Q: What is the target, and where is the site?

A: It is an Hsp20/alpha crystallin family protein from a Myxococcales bacterium. The site spans beta strands and adjoining loops. All structures and binding outcomes here are computer predictions, not measurements.

Q: The target sequence is: MHDRDESVARLLRFRQSLEQLIEDVLPGPADSLAAGGPPAPLDVFLRPDEVEIHVELPGARARDLEVSALGQRLVIEGVRPGERAEAGSYLCLERPIGRFRRVVELPVVADTRRATGHLRDGVLVVRIPRIQDRRGTPRPVPIDETPPR

The starting binder, a nanobody, is: QVQLQESGGGLVQPGGSLRLSCAASGRTFRYYPMGWFRQAPGKGREFVASINMAGDSTDYTDSVKGRFTISRDNAKNTMYLQMNNLKPEDTATYYCARMSIIPTPNPEDSAKHWGQGTQVTVSS

A model of the two together, with the target as the first chain:
Amino acid sequence: MHDRDESVARLLRFRQSLEQLIEDVLPGPADSLAAGGPPAPLDVFLRPDEVEIHVELPGARARDLEVSALGQRLVIEGVRPGERAEAGSYLCLERPIGRFRRVVELPVVADTRRATGHLRDGVLVVRIPRIQDRRGTPRPVPIDETPPR
Amino acid sequence: QVQLQESGGGLVQPGGSLRLSCAASGRTFRYYPMGWFRQAPGKGREFVASINMAGDSTDYTDSVKGRFTISRDNAKNTMYLQMNNLKPEDTATYYCARMSIIPTPNPEDSAKHWGQGTQVTVSS
């Protein structure tokens, strides 16, 4: 009784993890290579002059991460540290470990060629400057405080 | 997937000039920052210069500032290093590298793919 219920619960959690992985791997152009592993959670935050992306990557090192730009898409990929336990049985298997790849479609026109990244405390922050739209943007009165020489 | 091939190395006298090229295969060159590193015999690999994906932000190690200029032509999938006023201490194997936008304290840790290298020898 208890072993069957535990096994069913484990299968359902595993199925949910597989479905999430499949959803992250399947979308995109035919030449997009699917990366293994579950997705890294992320937020996309829109500021007036930039797009800011926060990616949750506990334990990751900068050398194991990569961010690249394909037009108005960012590809964030790498390896999250961790090992699967060898003895015993998983009662819950939710922690994402191993290789991952996220493709983020930017919600506004942004200059991905000037994207920058910063990893701190397990969170990767990617900043992408927005491209200024001259139509409908008030022309600011510049206050140039460049020190005189 | 990405292959990088350096060219343009050779033997030059002190004060001379060389221009290194790094040709990238495939369609991914414009998606990454790029860099040049060098390795003298018996030493570790040293950062020389880097350039962002747009080509408008560059960085140089102090010993080459004012003498070396990094540039890129994204239409030709090629990065360049113009080396002027060469000195014997510039003698090394020069490597191009595809870089990450995530900085690291040691720039080598941001390099993801390497070329095979081209030799630059500065001697009289």

How do they meet?

A: With each chain numbered sequentially, the binder's CDR1 lies against target S68 and L70, and CDR2 against R113 and R114. CDR3 covers a largely nonpolar patch around target V67 and pairs charges with R63 and E66. Each round swaps binder residues in the reference, the best design so far.

Q: Binder A54 touches target R113 and R114, with a backbone hydrogen bond to R113. I101 rests on target V67 and A115 through G117, and D109 salt-bridges target R63. Does combining A54→I, I101→L and D109→S help or hurt?

A: It hurts badly, in the prediction. No reliable pose emerges, so contacts cannot tell us which swap is responsible.

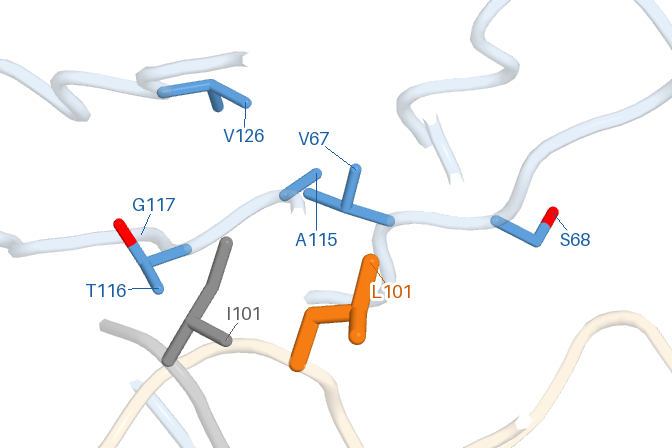
I101→L near target V67 and A115 through G117, with the old side chain gray, the new one orange and target residues blue. Each close-up shows one of several predicted models, with close polar atoms joined by dashes; some don't hold up in repeat predictions, and the text doesn't count them.

Q: M53 in CDR2 leans on target R113. Is M53→A likely to make the binder stickier?

A: Yes, it is predicted to be stickier, and A53 enters the reference. Alanine still touches R113, and binder Y31 gains contact with target G71. Methionine's extra length is probably unnecessary bulk here.

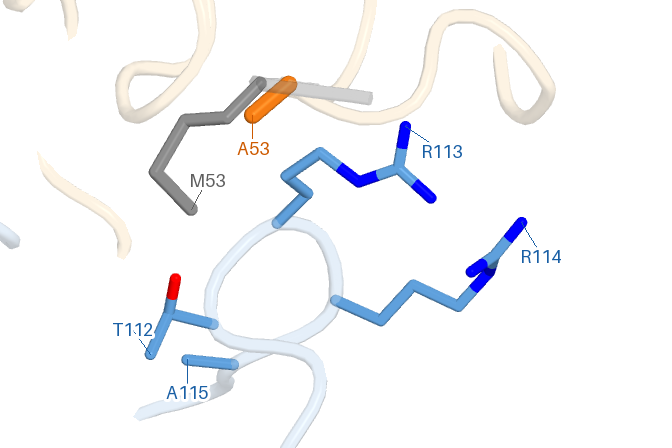
M53→A beside target R113 and R114.

Q: D56 salt-bridges target R114, I102 nestles among target A62, L65, V67 and L124, and D109 touches target R63. Does a variant with D56→S, I102→Y and D109→F gain or lose affinity?

A: It loses a great deal of predicted affinity and has no dependable pose. Crowding by tyrosine or the missing charge pair could contribute.

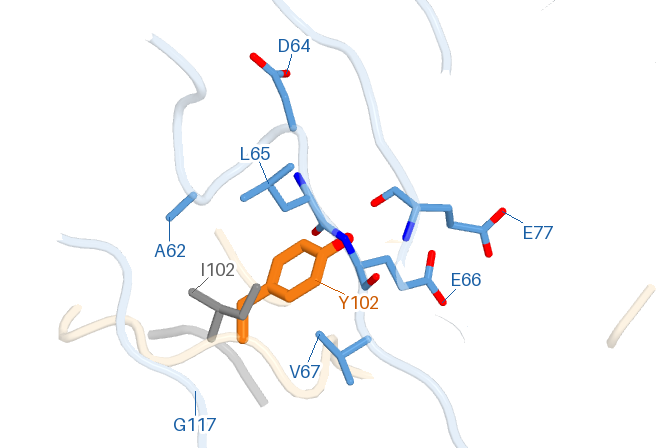
I102→Y overlaid on the earlier pose, near target A62, L65 and V67.

Q: How is binding affected by D109→G alone, which removes the CDR3 side chain lying against target R63?

A: It isn't, really, in the prediction, so the reference stands. Glycine only grazes R63, while binder Y31 and I102 lose touch with target G71 and V67, respectively. These contacts seem to matter little here.

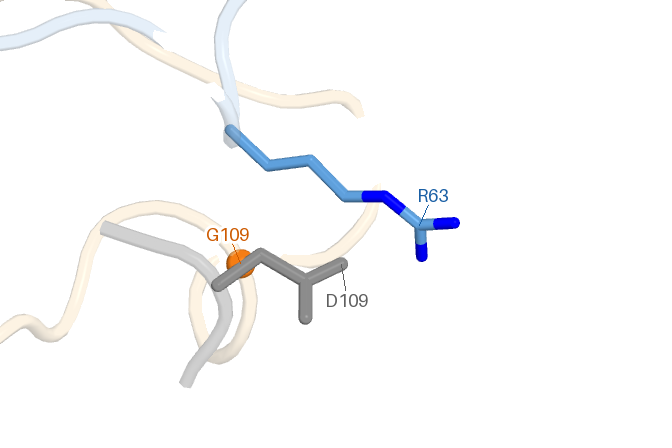
D109→G beside target R63.

Q: Y31 in CDR1 lies along target A69, L70 and G71, hydrogen-bonding to the G71 backbone. Does Y31→F compromise recognition?

A: No, predicted recognition improves, and F31 is carried forward. The ring stays against A69 and L70 but leaves G71. The hydroxyl's bond may not have repaid the cost of shedding water.

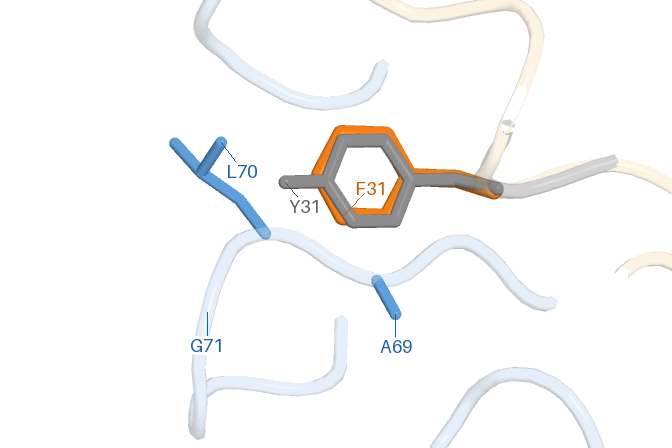
Y31→F near target A69, L70 and G71, with the old binder overlaid on the new pose.

Q: N52 in CDR2 only brushes target R113 and R114. Does N52→F help or hurt?

A: It hurts predicted binding. The ring reaches target T116, but binder A54 loses its backbone bond to R113. The added bulk plausibly nudges the loop out of alignment.

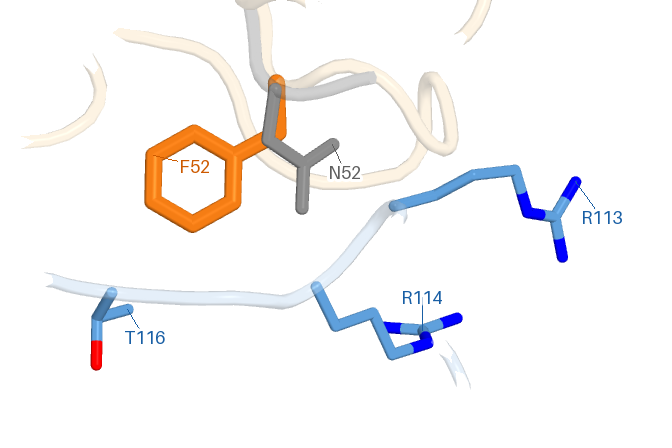
N52→F among target R113, R114 and T116.

Q: I101 in CDR3 covers target V67 and A115 through G117, bonding backbone to backbone with G117. Is I101→M likely to make the binder stickier?

A: No, it is expected to be less sticky. Methionine retains V67, A115 and T116 but loses both interactions with G117. Branched isoleucine may seat the backbone better than a flexible chain does.

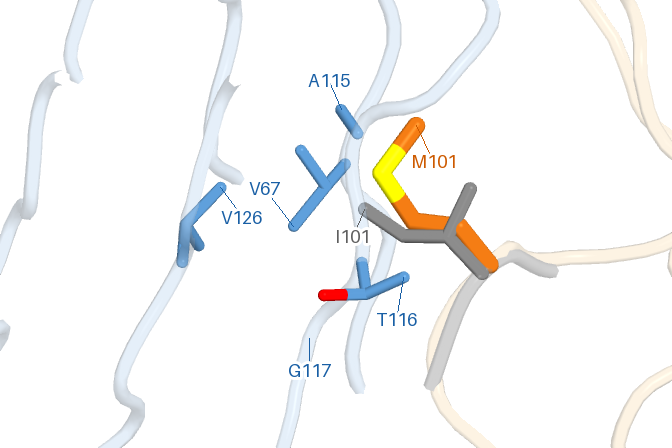
I101→M against target V67, A115, T116 and G117.

Q: F31 touches target A69 and L70. In CDR3, S100 skims target L65, and P103 skims target A62 and G117. Does a variant with F31→M, S100→D and P103→I gain or lose affinity?

A: It loses heavily in computed affinity, with no trustworthy placement on the target. A charge near nonpolar L65 could be costly, but the swaps cannot be separated.

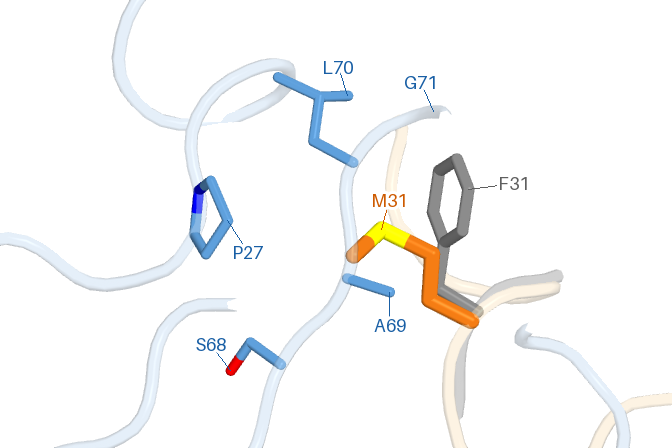
F31→M overlaid on the earlier pose, near target A69 and L70.

Q: N52 and P103 make only glancing contacts, while D56 pairs with target R114. How is binding affected by N52→Y, D56→K and P103→K?

A: Negatively, by prediction. K103 touches target H118 and forms a backbone bond with target G117, but Y52 merely grazes target R113 and K56 has no stable partner. Binder A54 also loses its bond to R113, and I101 its packing against G117. The CDR2 losses may outweigh the new contacts.

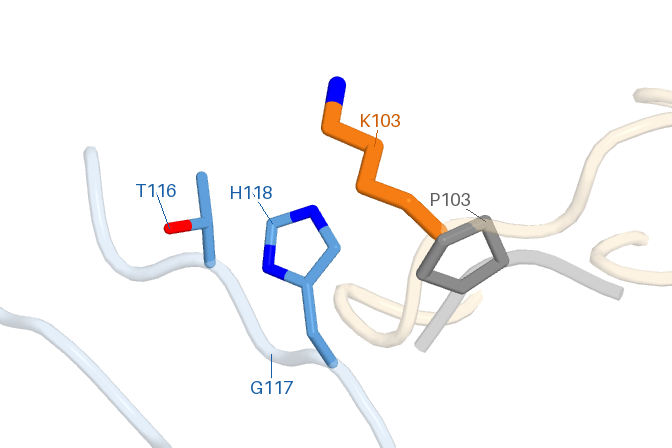
P103→K beside target T116, G117 and H118.

Q: Does D56→S alone, removing CDR2's salt bridge to target R114, compromise recognition?

A: Yes, predicted recognition is severely compromised, and no convincing pose remains. The charge pair probably anchors CDR2, though the contacts don't explain why the combination containing K56 suffers less.

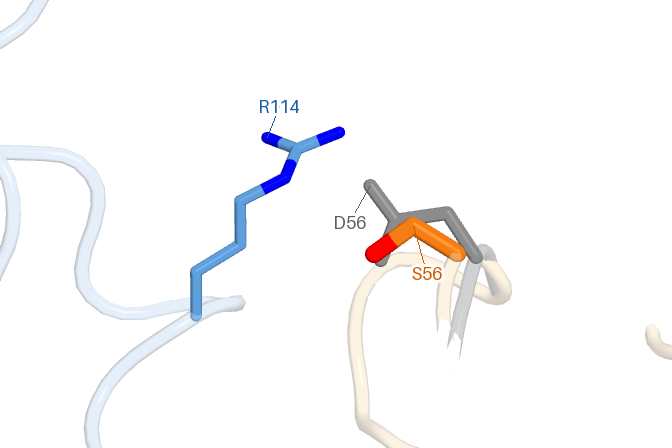
D56→S overlaid on the earlier pose, beside target R114.

Q: F31 rests on target A69 and L70, its neighbour Y32 rests on target S68, and P103 hardly reaches target A62 and G117. Does combining F31→S, Y32→F and P103→K help or hurt?

A: It helps predicted binding, and all three join the reference. S31 has no lasting contact, F32 keeps S68, and K103 lies against target T116 and H118 with a backbone bond to G117. Binder K112 gains a bond to the A62 backbone, while I101 stops packing against G117 and I102 against A62. K103's contacts may pay off with CDR2 intact, but no swap earns the credit alone.

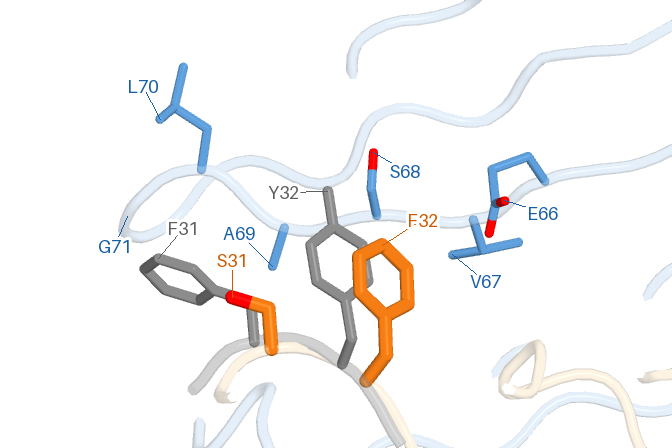
Y32→F and F31→S near target S68, A69 and L70.

Q: N52 brushes target R113 and R114, D56 pairs with R114, and I101 sits on target V67, A115 and T116. Are N52→D, D56→A and I101→Q likely to make the binder stickier?

A: No, it is predicted to be far less sticky. The pose shifts, D52 scarcely reaches R114, A56 loses contact, and binder A53 and A54 lose their backbone bonds to R113. Q101 keeps its backbone bond to target G117 but packs only against V67. An acid at 52 apparently cannot replace D56 in this combination, and polar glutamine may suit the patch poorly.

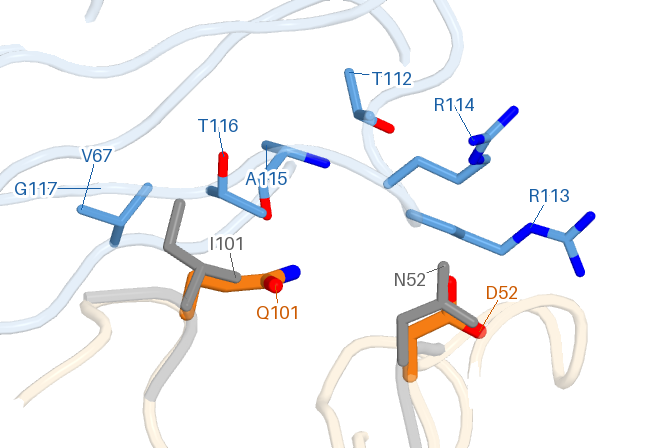
I101→Q and N52→D near target V67 and R113 through G117.

Q: R30 in CDR1 grazes target R113, A53 touches it and bonds to its backbone, and D56 pairs with target R114. Does a variant with R30→W, A53→W and D56→Y gain or lose affinity?

A: It loses predicted affinity sharply, leaving no credible pose. Losing D56 might suffice, and the large rings may add crowding.

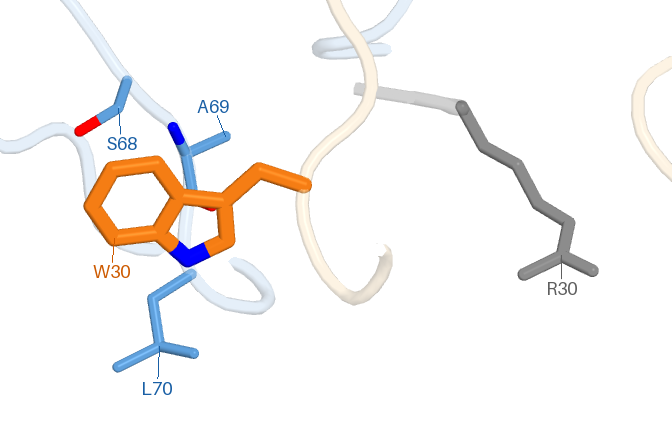
R30→W overlaid on the earlier pose, with target S68, A69 and L70.

Q: R98 in CDR3 salt-bridges target E66. How is binding affected by R98→H?

A: Negatively, as modelled. H98 finds no steady partner, although binder I102 regains target A62. Histidine is shorter and mostly neutral, so it probably cannot sustain the charge pair.

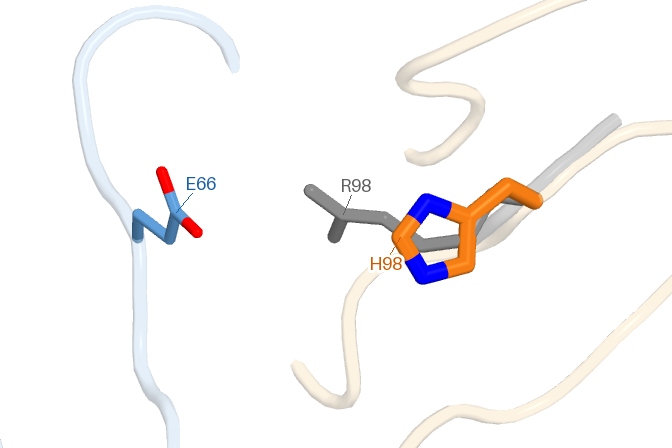
R98→H beside target E66.

Q: F32 touches target S68, D109 salt-bridges target R63, and K112 in CDR3 bonds to the backbone of target A62, R63 and L65. Do F32→K, D109→L and K112→Y compromise recognition?

A: Yes, predicted recognition is greatly compromised. K32 salt-bridges target E66 and hydrogen-bonds to S68 and the V67 backbone, but L109 only skims R63 and Y112 only skims E66. Since D109→G is tolerated earlier, losing K112's bonds is a plausible cause, though it is not isolated.

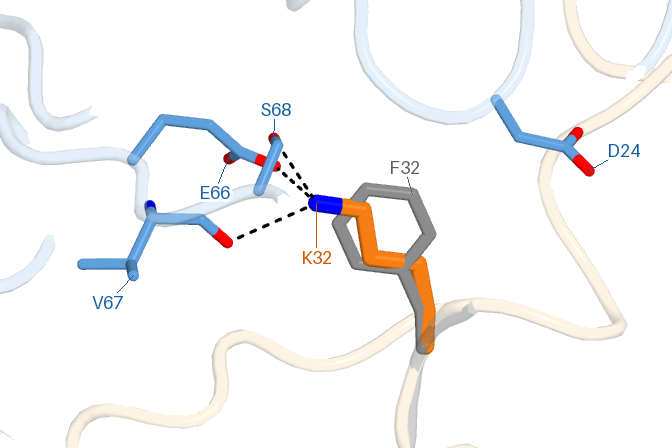
F32→K near target E66, V67 and S68, with the old binder overlaid on the new pose.

Q: Which design is best overall?

A: The one carrying Y31→S, Y32→F, M53→A and P103→K relative to the start. Its predicted binding is far better than the starting design's, and its interface is modelled with confidence.

Its sequence is: QVQLQESGGGLVQPGGSLRLSCAASGRTFRSFPMGWFRQAPGKGREFVASINAAGDSTDYTDSVKGRFTISRDNAKNTMYLQMNNLKPEDTATYYCARMSIIKTPNPEDSAKHWGQGTQVTVSS

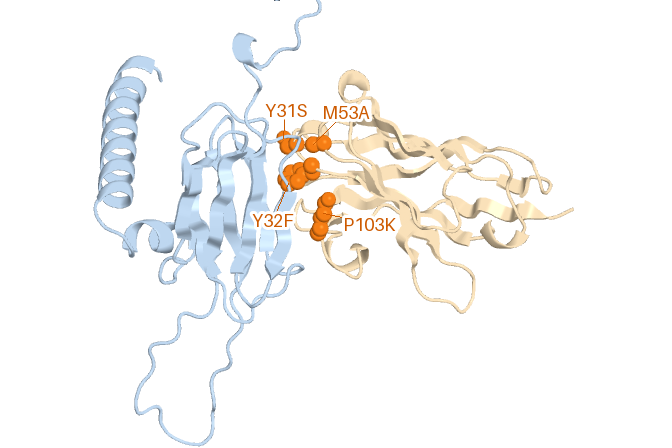
The final complex, with the target pale blue, the binder pale orange and side chains that differ from the start as orange spheres.

Q: What does this target want from a binder?

A: The predictions favor complementary charges, with binder D56 facing target R114 and binder R98 facing target E66. They favor branched, nonpolar I101 over target V67, alongside I102 against target L65, V67 and L124, though I102 is never swapped alone.

Backbone bonds complete the favored interface: small A53 and A54 pair with target R113, I101 and K103 pair with target G117, and K112 reaches the backbone around target R63. Binder position 32 keeps an aromatic ring against target S68, while 31 and 109 appear more forgiving.

The predictions disfavor removing the charge at binder 56 or 98, putting methionine at 101, and adding CDR2 bulk that trades a backbone bond for a new side-chain contact.